The starting design is a nanobody that lies against a largely helical face of YkuL, a CBS domain-containing protein from Bacillota.

Target: MNIASFLLPKAEVAYLRDDMTLRQGLEKLRRSGFSAIPVIDREDRYVGVISVADFLWNILAYNQNLEDITLKNLEHMTVRDFLQNGKVKPACIDTAMENLLERAKNQNFVPVIDDRSVFIGIVTRSDIIKYFVDQNRE

Starting design: EVQLVESGGGLVQPGGSLTLSCAASGFTFIGFIMAWYRQAPGKKRELVAGVLEDGYTAYMDSVKGRFTISRDNAKNSVYLQMNSLRAEDTAVYYCAAIGLSSIRRQYWGQGTLVTVSS

Co-folded model of the target and the binder:
Amino acid sequence: MNIASFLLPKAEVAYLRDDMTLRQGLEKLRRSGFSAIPVIDREDRYVGVISVADFLWNILAYNQNLEDITLKNLEHMTVRDFLQNGKVKPACIDTAMENLLERAKNQNFVPVIDDRSVFIGIVTRSDIIKYFVDQNRE
Amino acid sequence: EVQLVESGGGLVQPGGSLTLSCAASGFTFIGFIMAWYRQAPGKKRELVAGVLEDGYTAYMDSVKGRFTISRDNAKNSVYLQMNSLRAEDTAVYYCAAIGLSSIRRQYWGQGTLVTVSS
Repeated sequence: MNIASFLLPKAEVAYLRDDMTLRQGLEKLRRSGFSAIPVIDREDRYVGVISVADFLWNILAYNQNLEDITLKNLEHMTVRDFLQNGKVKPACIDTAMENLLERAKNQNFVPVIDDRSVFIGIVTRSDIIKYFVDQNRE
Repeated sequence: EVQLVESGGGLVQPGGSLTLSCAASGFTFIGFIMAWYRQAPGKKRELVAGVLEDGYTAYMDSVKGRFTISRDNAKNSVYLQMNSLRAEDTAVYYCAAIGLSSIRRQYWGQGTLVTVSS
């Protein structure tokens, strides 16, 4: 079964833009009620996932080297500056649901991209598990 | 007047435990990230642990599983439970408050010395 049938489309997904300030990004993430959400760039391409813990650690670790000019630089930093690229790999839209089971062990959702790496939505862990449960009950 | 007052430091043997406390006054506690930093002699200050107002925590790798940060928003206090202490944990430990709406709003305690020695 192709994952397109289970896609929660981008319009229904909380995400950040990578050019948001740290404050804007953290506020939006906390309003979403999720501990982690996708991040996209100016061309709507998937660039990663960011968590509340990522924000917390980066703000506090930056504070280890307290100079006034360093603090001014932090105020201009963006969500992009704190991403760990490659940590959460996306799936292509043409991927079969069967290939997502291993990811469901470790991820609350799988980001989905098209052939140009444009972020088009997610498939949730819940939907992946439900798919495999339903297949076994037939 | 803003105050952060640390307590609970002292001399302890390797493998031992200590609880550090930090009492805050003079500012709206909820609006701040609370953190513990430490500085060993001749070394740069380093972040040990932090806690967001709603309970999210983060730790440096070397203390994960041994140290626990917590906060009590009703008492304007933050704590660091330190277990399985090692000689490398010897440092002055500082309580810090960093403003969520502006990271330039920061308050620091005077520090409390932890010595881990036989």

Every structure here is predicted, and every verdict on binding is computed from those models rather than measured.

The binder's I33, A35, L47, A58, M60 and I98 cover a hydrophobic patch formed by target L56, W57 and L60, and framework Y37 hydrogen-bonds to that last leucine's backbone. In CDR2, E53 and D54 form salt bridges with target R30. In CDR3, I103 rests on target L74, R104 pairs with target E75, and Q106 hydrogen-bonds to target N63.

## Positions 59, 101 and 104

The binder with Y to L at position 59, S to L at 101 and R to G at 104 is predicted to match the parent sequence, which is kept. L101 gains packing and a backbone hydrogen bond with target R23, while position 59 still only grazes target W57. Removing the arginine costs the salt bridge to target E75 but also ends a like-charge approach to target K72, so gains and losses may cancel.

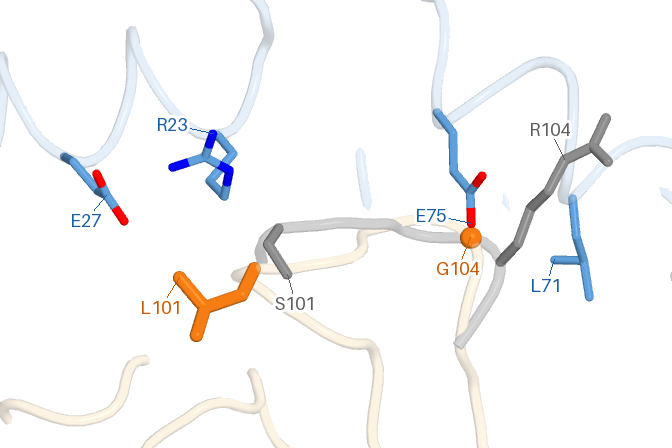
R to G at 104 and S to L at 101, with the old binder laid onto the new pose, old side chains gray, new ones orange, and target R23, E27, L71 and E75 blue. Only one of the repeated predictions is pictured each time, with dashes for its possible hydrogen bonds; the text follows the consensus of the predictions, so the two can differ.

## Positions 52 and 103

Set against the parent sequence, the mutant with L to E at position 52 and I to W at 103 is indistinguishable in modelled binding and is set aside. The tryptophan keeps target L74 and adds R23, I59 and L71, while E52 keeps target L56 but stops packing against R30. One change may offset the other.

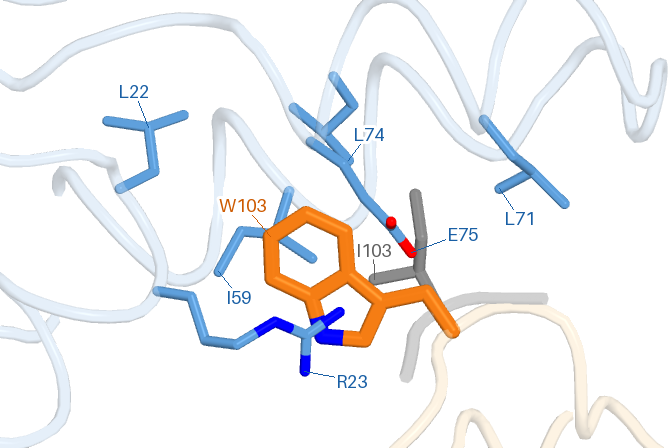
I to W at 103, among target R23, I59, L71 and L74.

## Positions 50 and 59

With G to R at position 50 and Y to L at 59, the binder is expected to bind more weakly, and both are dropped. It cannot be placed reliably on the target. G50 lay just beside target L56 and L60, where a long, charged side chain probably has no room; L59 has already appeared without unsettling the complex.

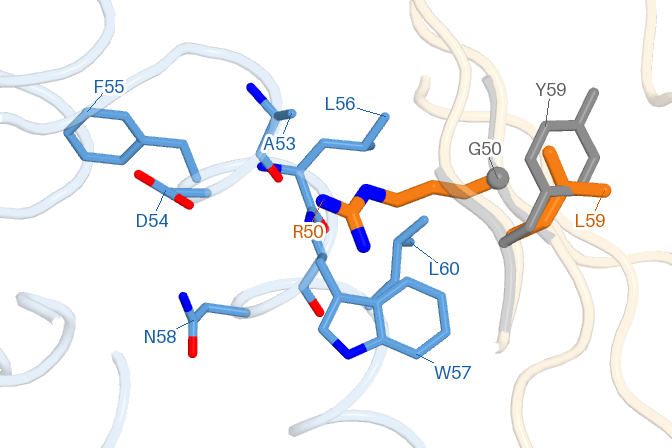
G to R at 50 and Y to L at 59, laid onto the earlier pose beside target L56, W57 and L60.

## Positions 98 and 101

The mutant with I to V at position 98 and S to E at 101 is predicted to outbind the parent sequence, and replaces it. V98 meets target L60 as the isoleucine did, E101 only brushes target R23, and binder Y37 loses its packing against target Q64. These contacts do not explain the gain.

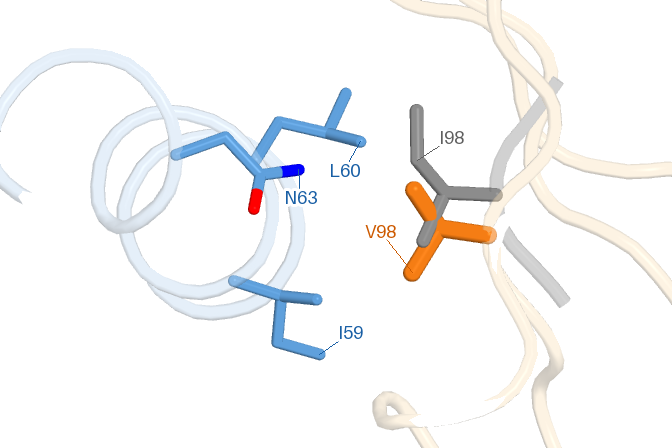
I to V at 98, beside target I59, L60 and N63.

## Positions 52 and 103 again

Against the new parent sequence, L to W at position 52 with I to W at 103 gives inferior computed binding and is discarded. Both rings touch more of the target: W52 adds L26, R30 and V52, and W103 adds L22, R23 and I59. However, the backbone hydrogen bond from position 103 to target E75 disappears, and binder Y37 and R45 lose contacts with target N63. The added bulk may nudge the framework out of place.

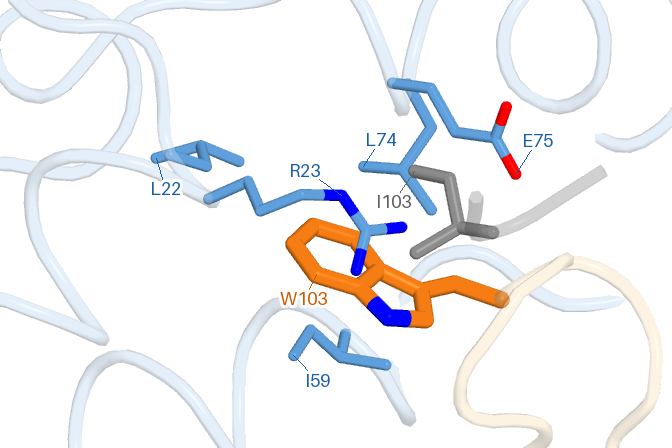
I to W at 103, among target L22, R23, I59 and L74.

## Positions 56 and 103

The mutant with Y to V at position 56 and I to L at 103 is predicted to bind more strongly, and both mutations carry forward. Valine covers target V52 and A53 just as tyrosine did. L103 gives up the backbone bond to target E75 but reaches target I59 as well as L74, so leucine's shape may suit this hydrophobic spot better, though either mutation could be responsible.

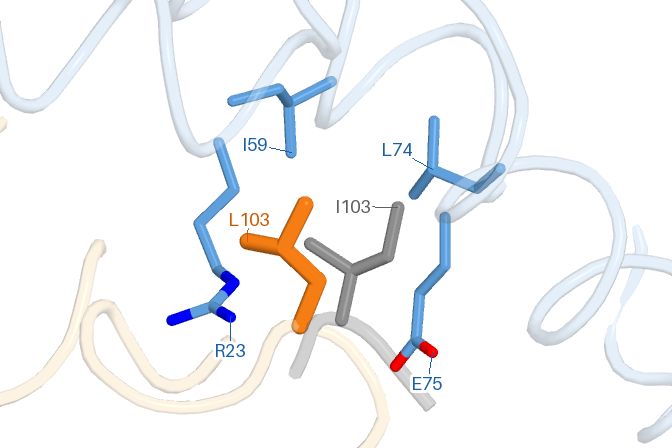
I to L at 103, near target I59, L74 and E75.

## Positions 58 and 106

The binder with A to Y at position 58 and Q to V at 106 falls far below the parent sequence in predicted binding and is dropped. No dependable arrangement of the complex emerges. A58 sat against target L56 and W57, where tyrosine is probably too large, and valine cannot reproduce the glutamine's hydrogen bond to target N63.

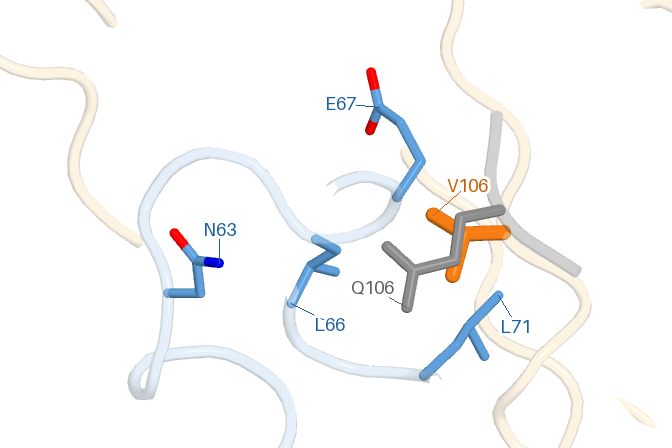
Q to V at 106, near target N63, L66 and L71.

## Positions 56 and 106

Compared with the parent sequence, V to I at position 56 with Q to D at 106 gives poorer modelled binding, so neither stays. I56 keeps target V52 but loses A53, and D106 keeps the hydrogen bond to target N63 but loses L71. Binder L47 also stops packing against target Q64. Sparser packing plausibly accounts for the decline.

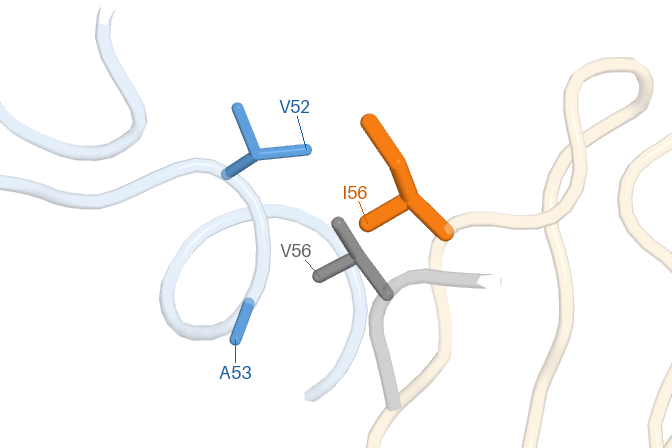
V to I at 56, beside target V52 and A53.

## Positions 35, 51 and 104

Together, A to K at position 35, V to L at 51 and R to Y at 104 weaken predicted binding greatly, and all are discarded. The mutant finds no convincing placement. The likeliest culprit is K35, which would push a charge against target L60 where alanine fitted, but its effect is not isolated.

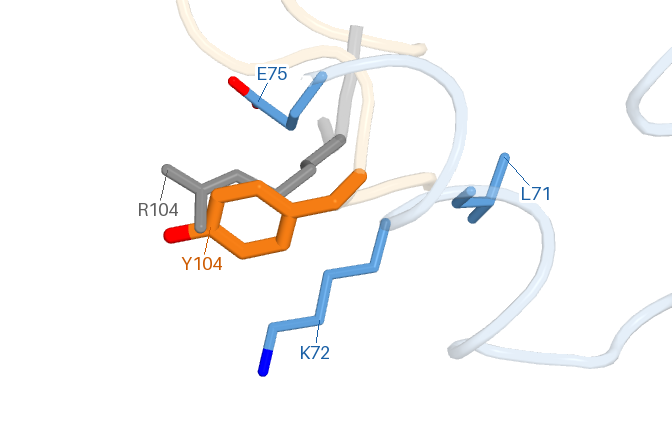
R to Y at 104, near target L71, K72 and E75.

## Positions 53 and 105

The binder with E to D at position 53 and R to L at 105 is computed to outbind the parent sequence and takes its place. D53 preserves the salt bridge to target R30, neither residue at 105 makes a lasting contact, and binder V56 slips off target A53. The contacts offer no clear reason for the improvement.

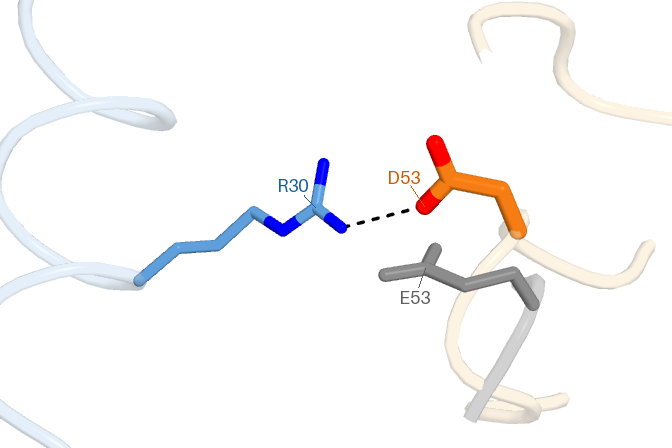
E to D at 53, beside target R30.

## Positions 54, 103 and 104

Next to the parent sequence, the mutant with D to E at position 54, L to V at 103 and R to Y at 104 shows inferior predicted binding and is set aside. E54 still pairs with target R30, and Y104 lies against target L71 and E75. The shorter V103 loses target I59 and the backbone bond to E75, which may be the main cost.

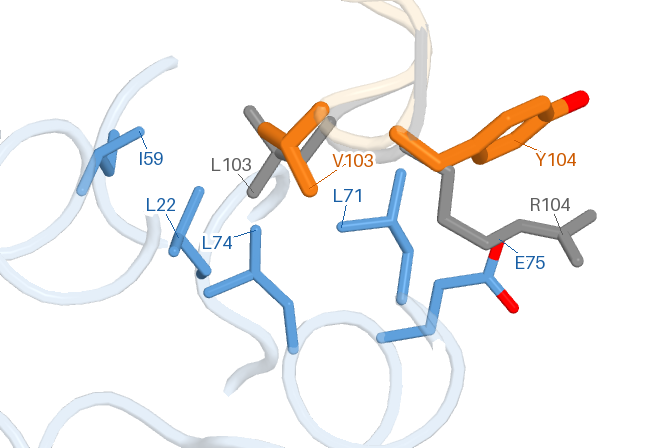
L to V at 103 and R to Y at 104, near target I59, L71, L74 and E75.

## Positions 51, 54 and 98

With V to L at position 51, D to E at 54 and V back to I at 98, the binder is expected to bind more weakly, so the parent sequence stands. Position 51 still skims target L56 and position 98 still meets target L60, but E54 loses the salt bridge to target R30. Glutamate held that bridge in the previous mutant, so it seems able to pair here, only less dependably than aspartate.

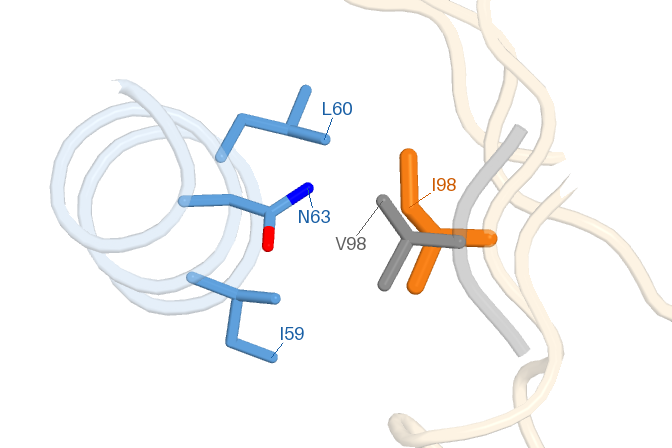
V to I at 98, beside target I59, L60 and N63.

## Positions 33 and 100

The mutant with I to P at position 33 and L to I at 100 is predicted to underperform the parent sequence by a wide margin and is dropped. Position 100 touches the target only lightly either way. I33 covered target L56 and L60, whereas proline scarcely reaches L56, probably leaving a gap in the hydrophobic core. CDR3 also shifts, losing its contacts with target E75 and bonding to target N63 through L105 instead of Q106.

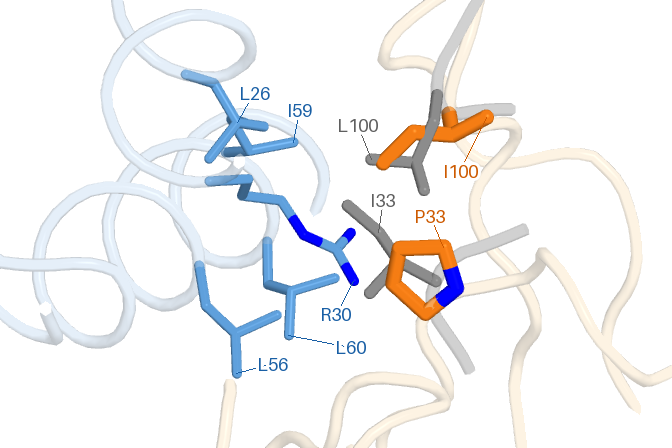
I to P at 33 and L to I at 100, near target L26, R30, L56 and L60.

## Positions 31, 99 and 103

Set against the parent sequence, G to D at position 31, G to S at 99 and L to F at 103 give superior modelled binding, and all carry forward. F103 leaves target L74 and E75 to nestle against L22, R23, L26 and I59, with a backbone hydrogen bond to N63. Binder L105 now packs against target N63 and makes a backbone bond to it, while Q106 loses its bond there and R104 leaves target E75. The ring appears to reseat CDR3, although D31 and S99, which make no steady contact, could help by shaping the loops.

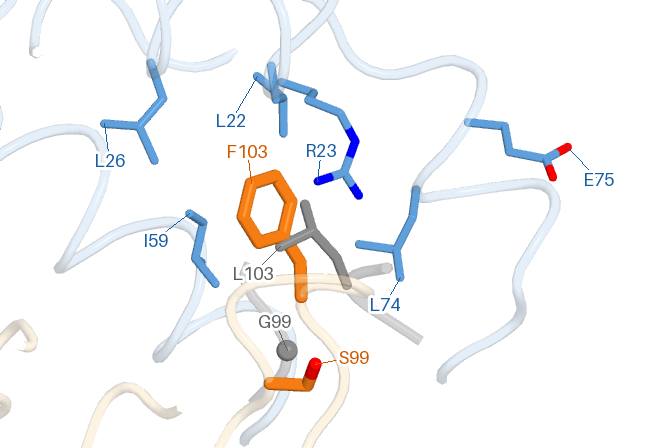
L to F at 103 and G to S at 99, near target L22, R23, L26 and I59.

## Positions 33 and 35

The mutant with I to Y at position 33 and A to G at 35 is predicted to bind more weakly and is not kept. Y33 adds target I59 to L56 and L60, and binder V98 gains target N63. Yet G35 hardly reaches target L60, and binder F103 loses target L22. The new contacts apparently do not repay those losses.

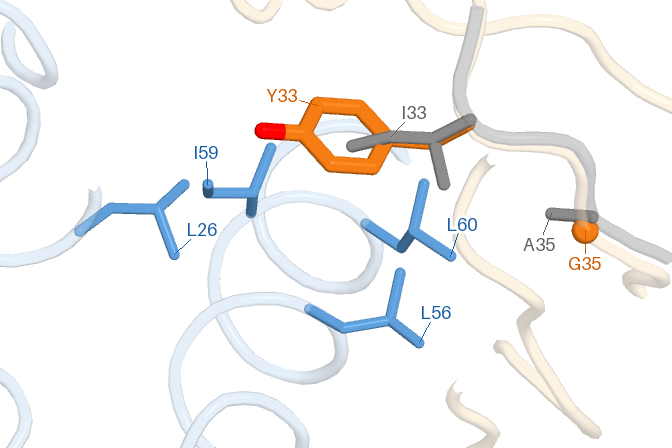
I to Y at 33 and A to G at 35, near target L56, I59 and L60.

## Positions 59 and 105

The binder with Y to L at position 59 and L to K at 105 is computed to underperform the parent sequence and is discarded. Position 59 remains marginal, but K105 lets go of target N63, and F103 loses its backbone bond there too. Binder R104 regains a salt bridge with target E75 and L47 packs against target Q64, evidently without making up the difference. Leucine at 105 probably helps hold this loop arrangement.

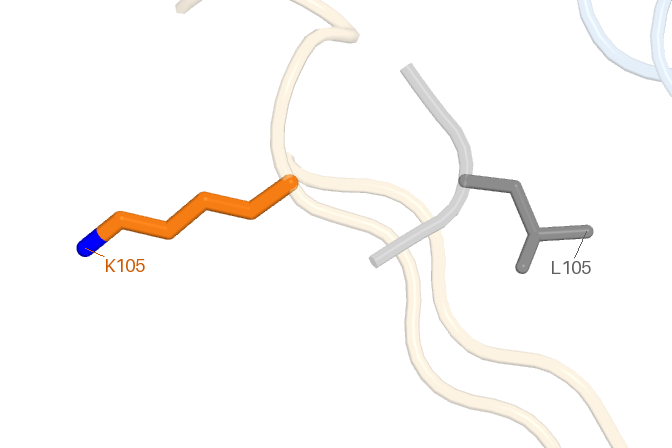
L to K at 105, with the old binder laid onto the new pose and no target residue close enough to draw.

## What the target asks for

The best design is the mutant that introduced D31, S99 and F103, inheriting D53, V56, V98, E101 and L105. Its predicted binding is far better than the starting design's, and its interface is modelled with confidence.

Final design: EVQLVESGGGLVQPGGSLTLSCAASGFTFIDFIMAWYRQAPGKKRELVAGVLDDGVTAYMDSVKGRFTISRDNAKNSVYLQMNSLRAEDTAVYYCAAVSLESFRLQYWGQGTLVTVSS

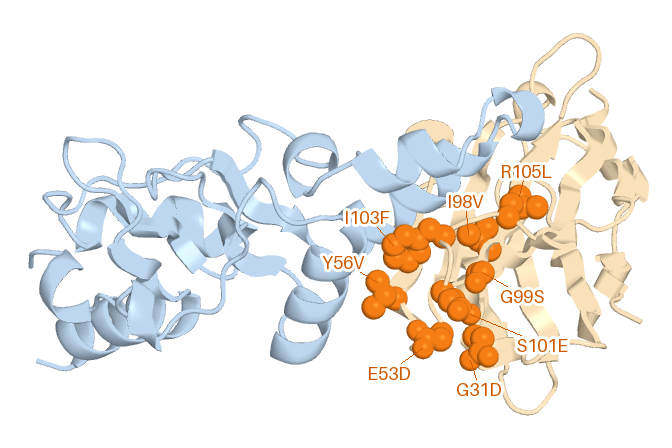
The final complex, with the target pale blue, the binder pale orange and side chains that differ from the start as orange spheres.

The predictions favor close hydrophobic cover of target L56, W57 and L60, supplied by binder I33, L47, L52, M60 and V98, with small residues at 35, 50 and 58. Framework Y37 and L47 add hydrogen bonds to target L60 and Q64, respectively. In CDR2, they favor aspartates at 53 and 54 for target R30 and a compact valine at 56 over target V52 and A53. In CDR3, they favor phenylalanine at 103 against target L22, R23, L26 and I59, leucine at 105, and backbone hydrogen bonds to target R23 and N63.

They disfavor bulky or charged residues at binder positions 35, 50 and 58, glycine at 35, proline or tyrosine at 33, glutamate at 54, valine at 103, lysine at 105, and tryptophans at both 52 and 103. Because every mutant carries several mutations, each single-position preference remains an inference.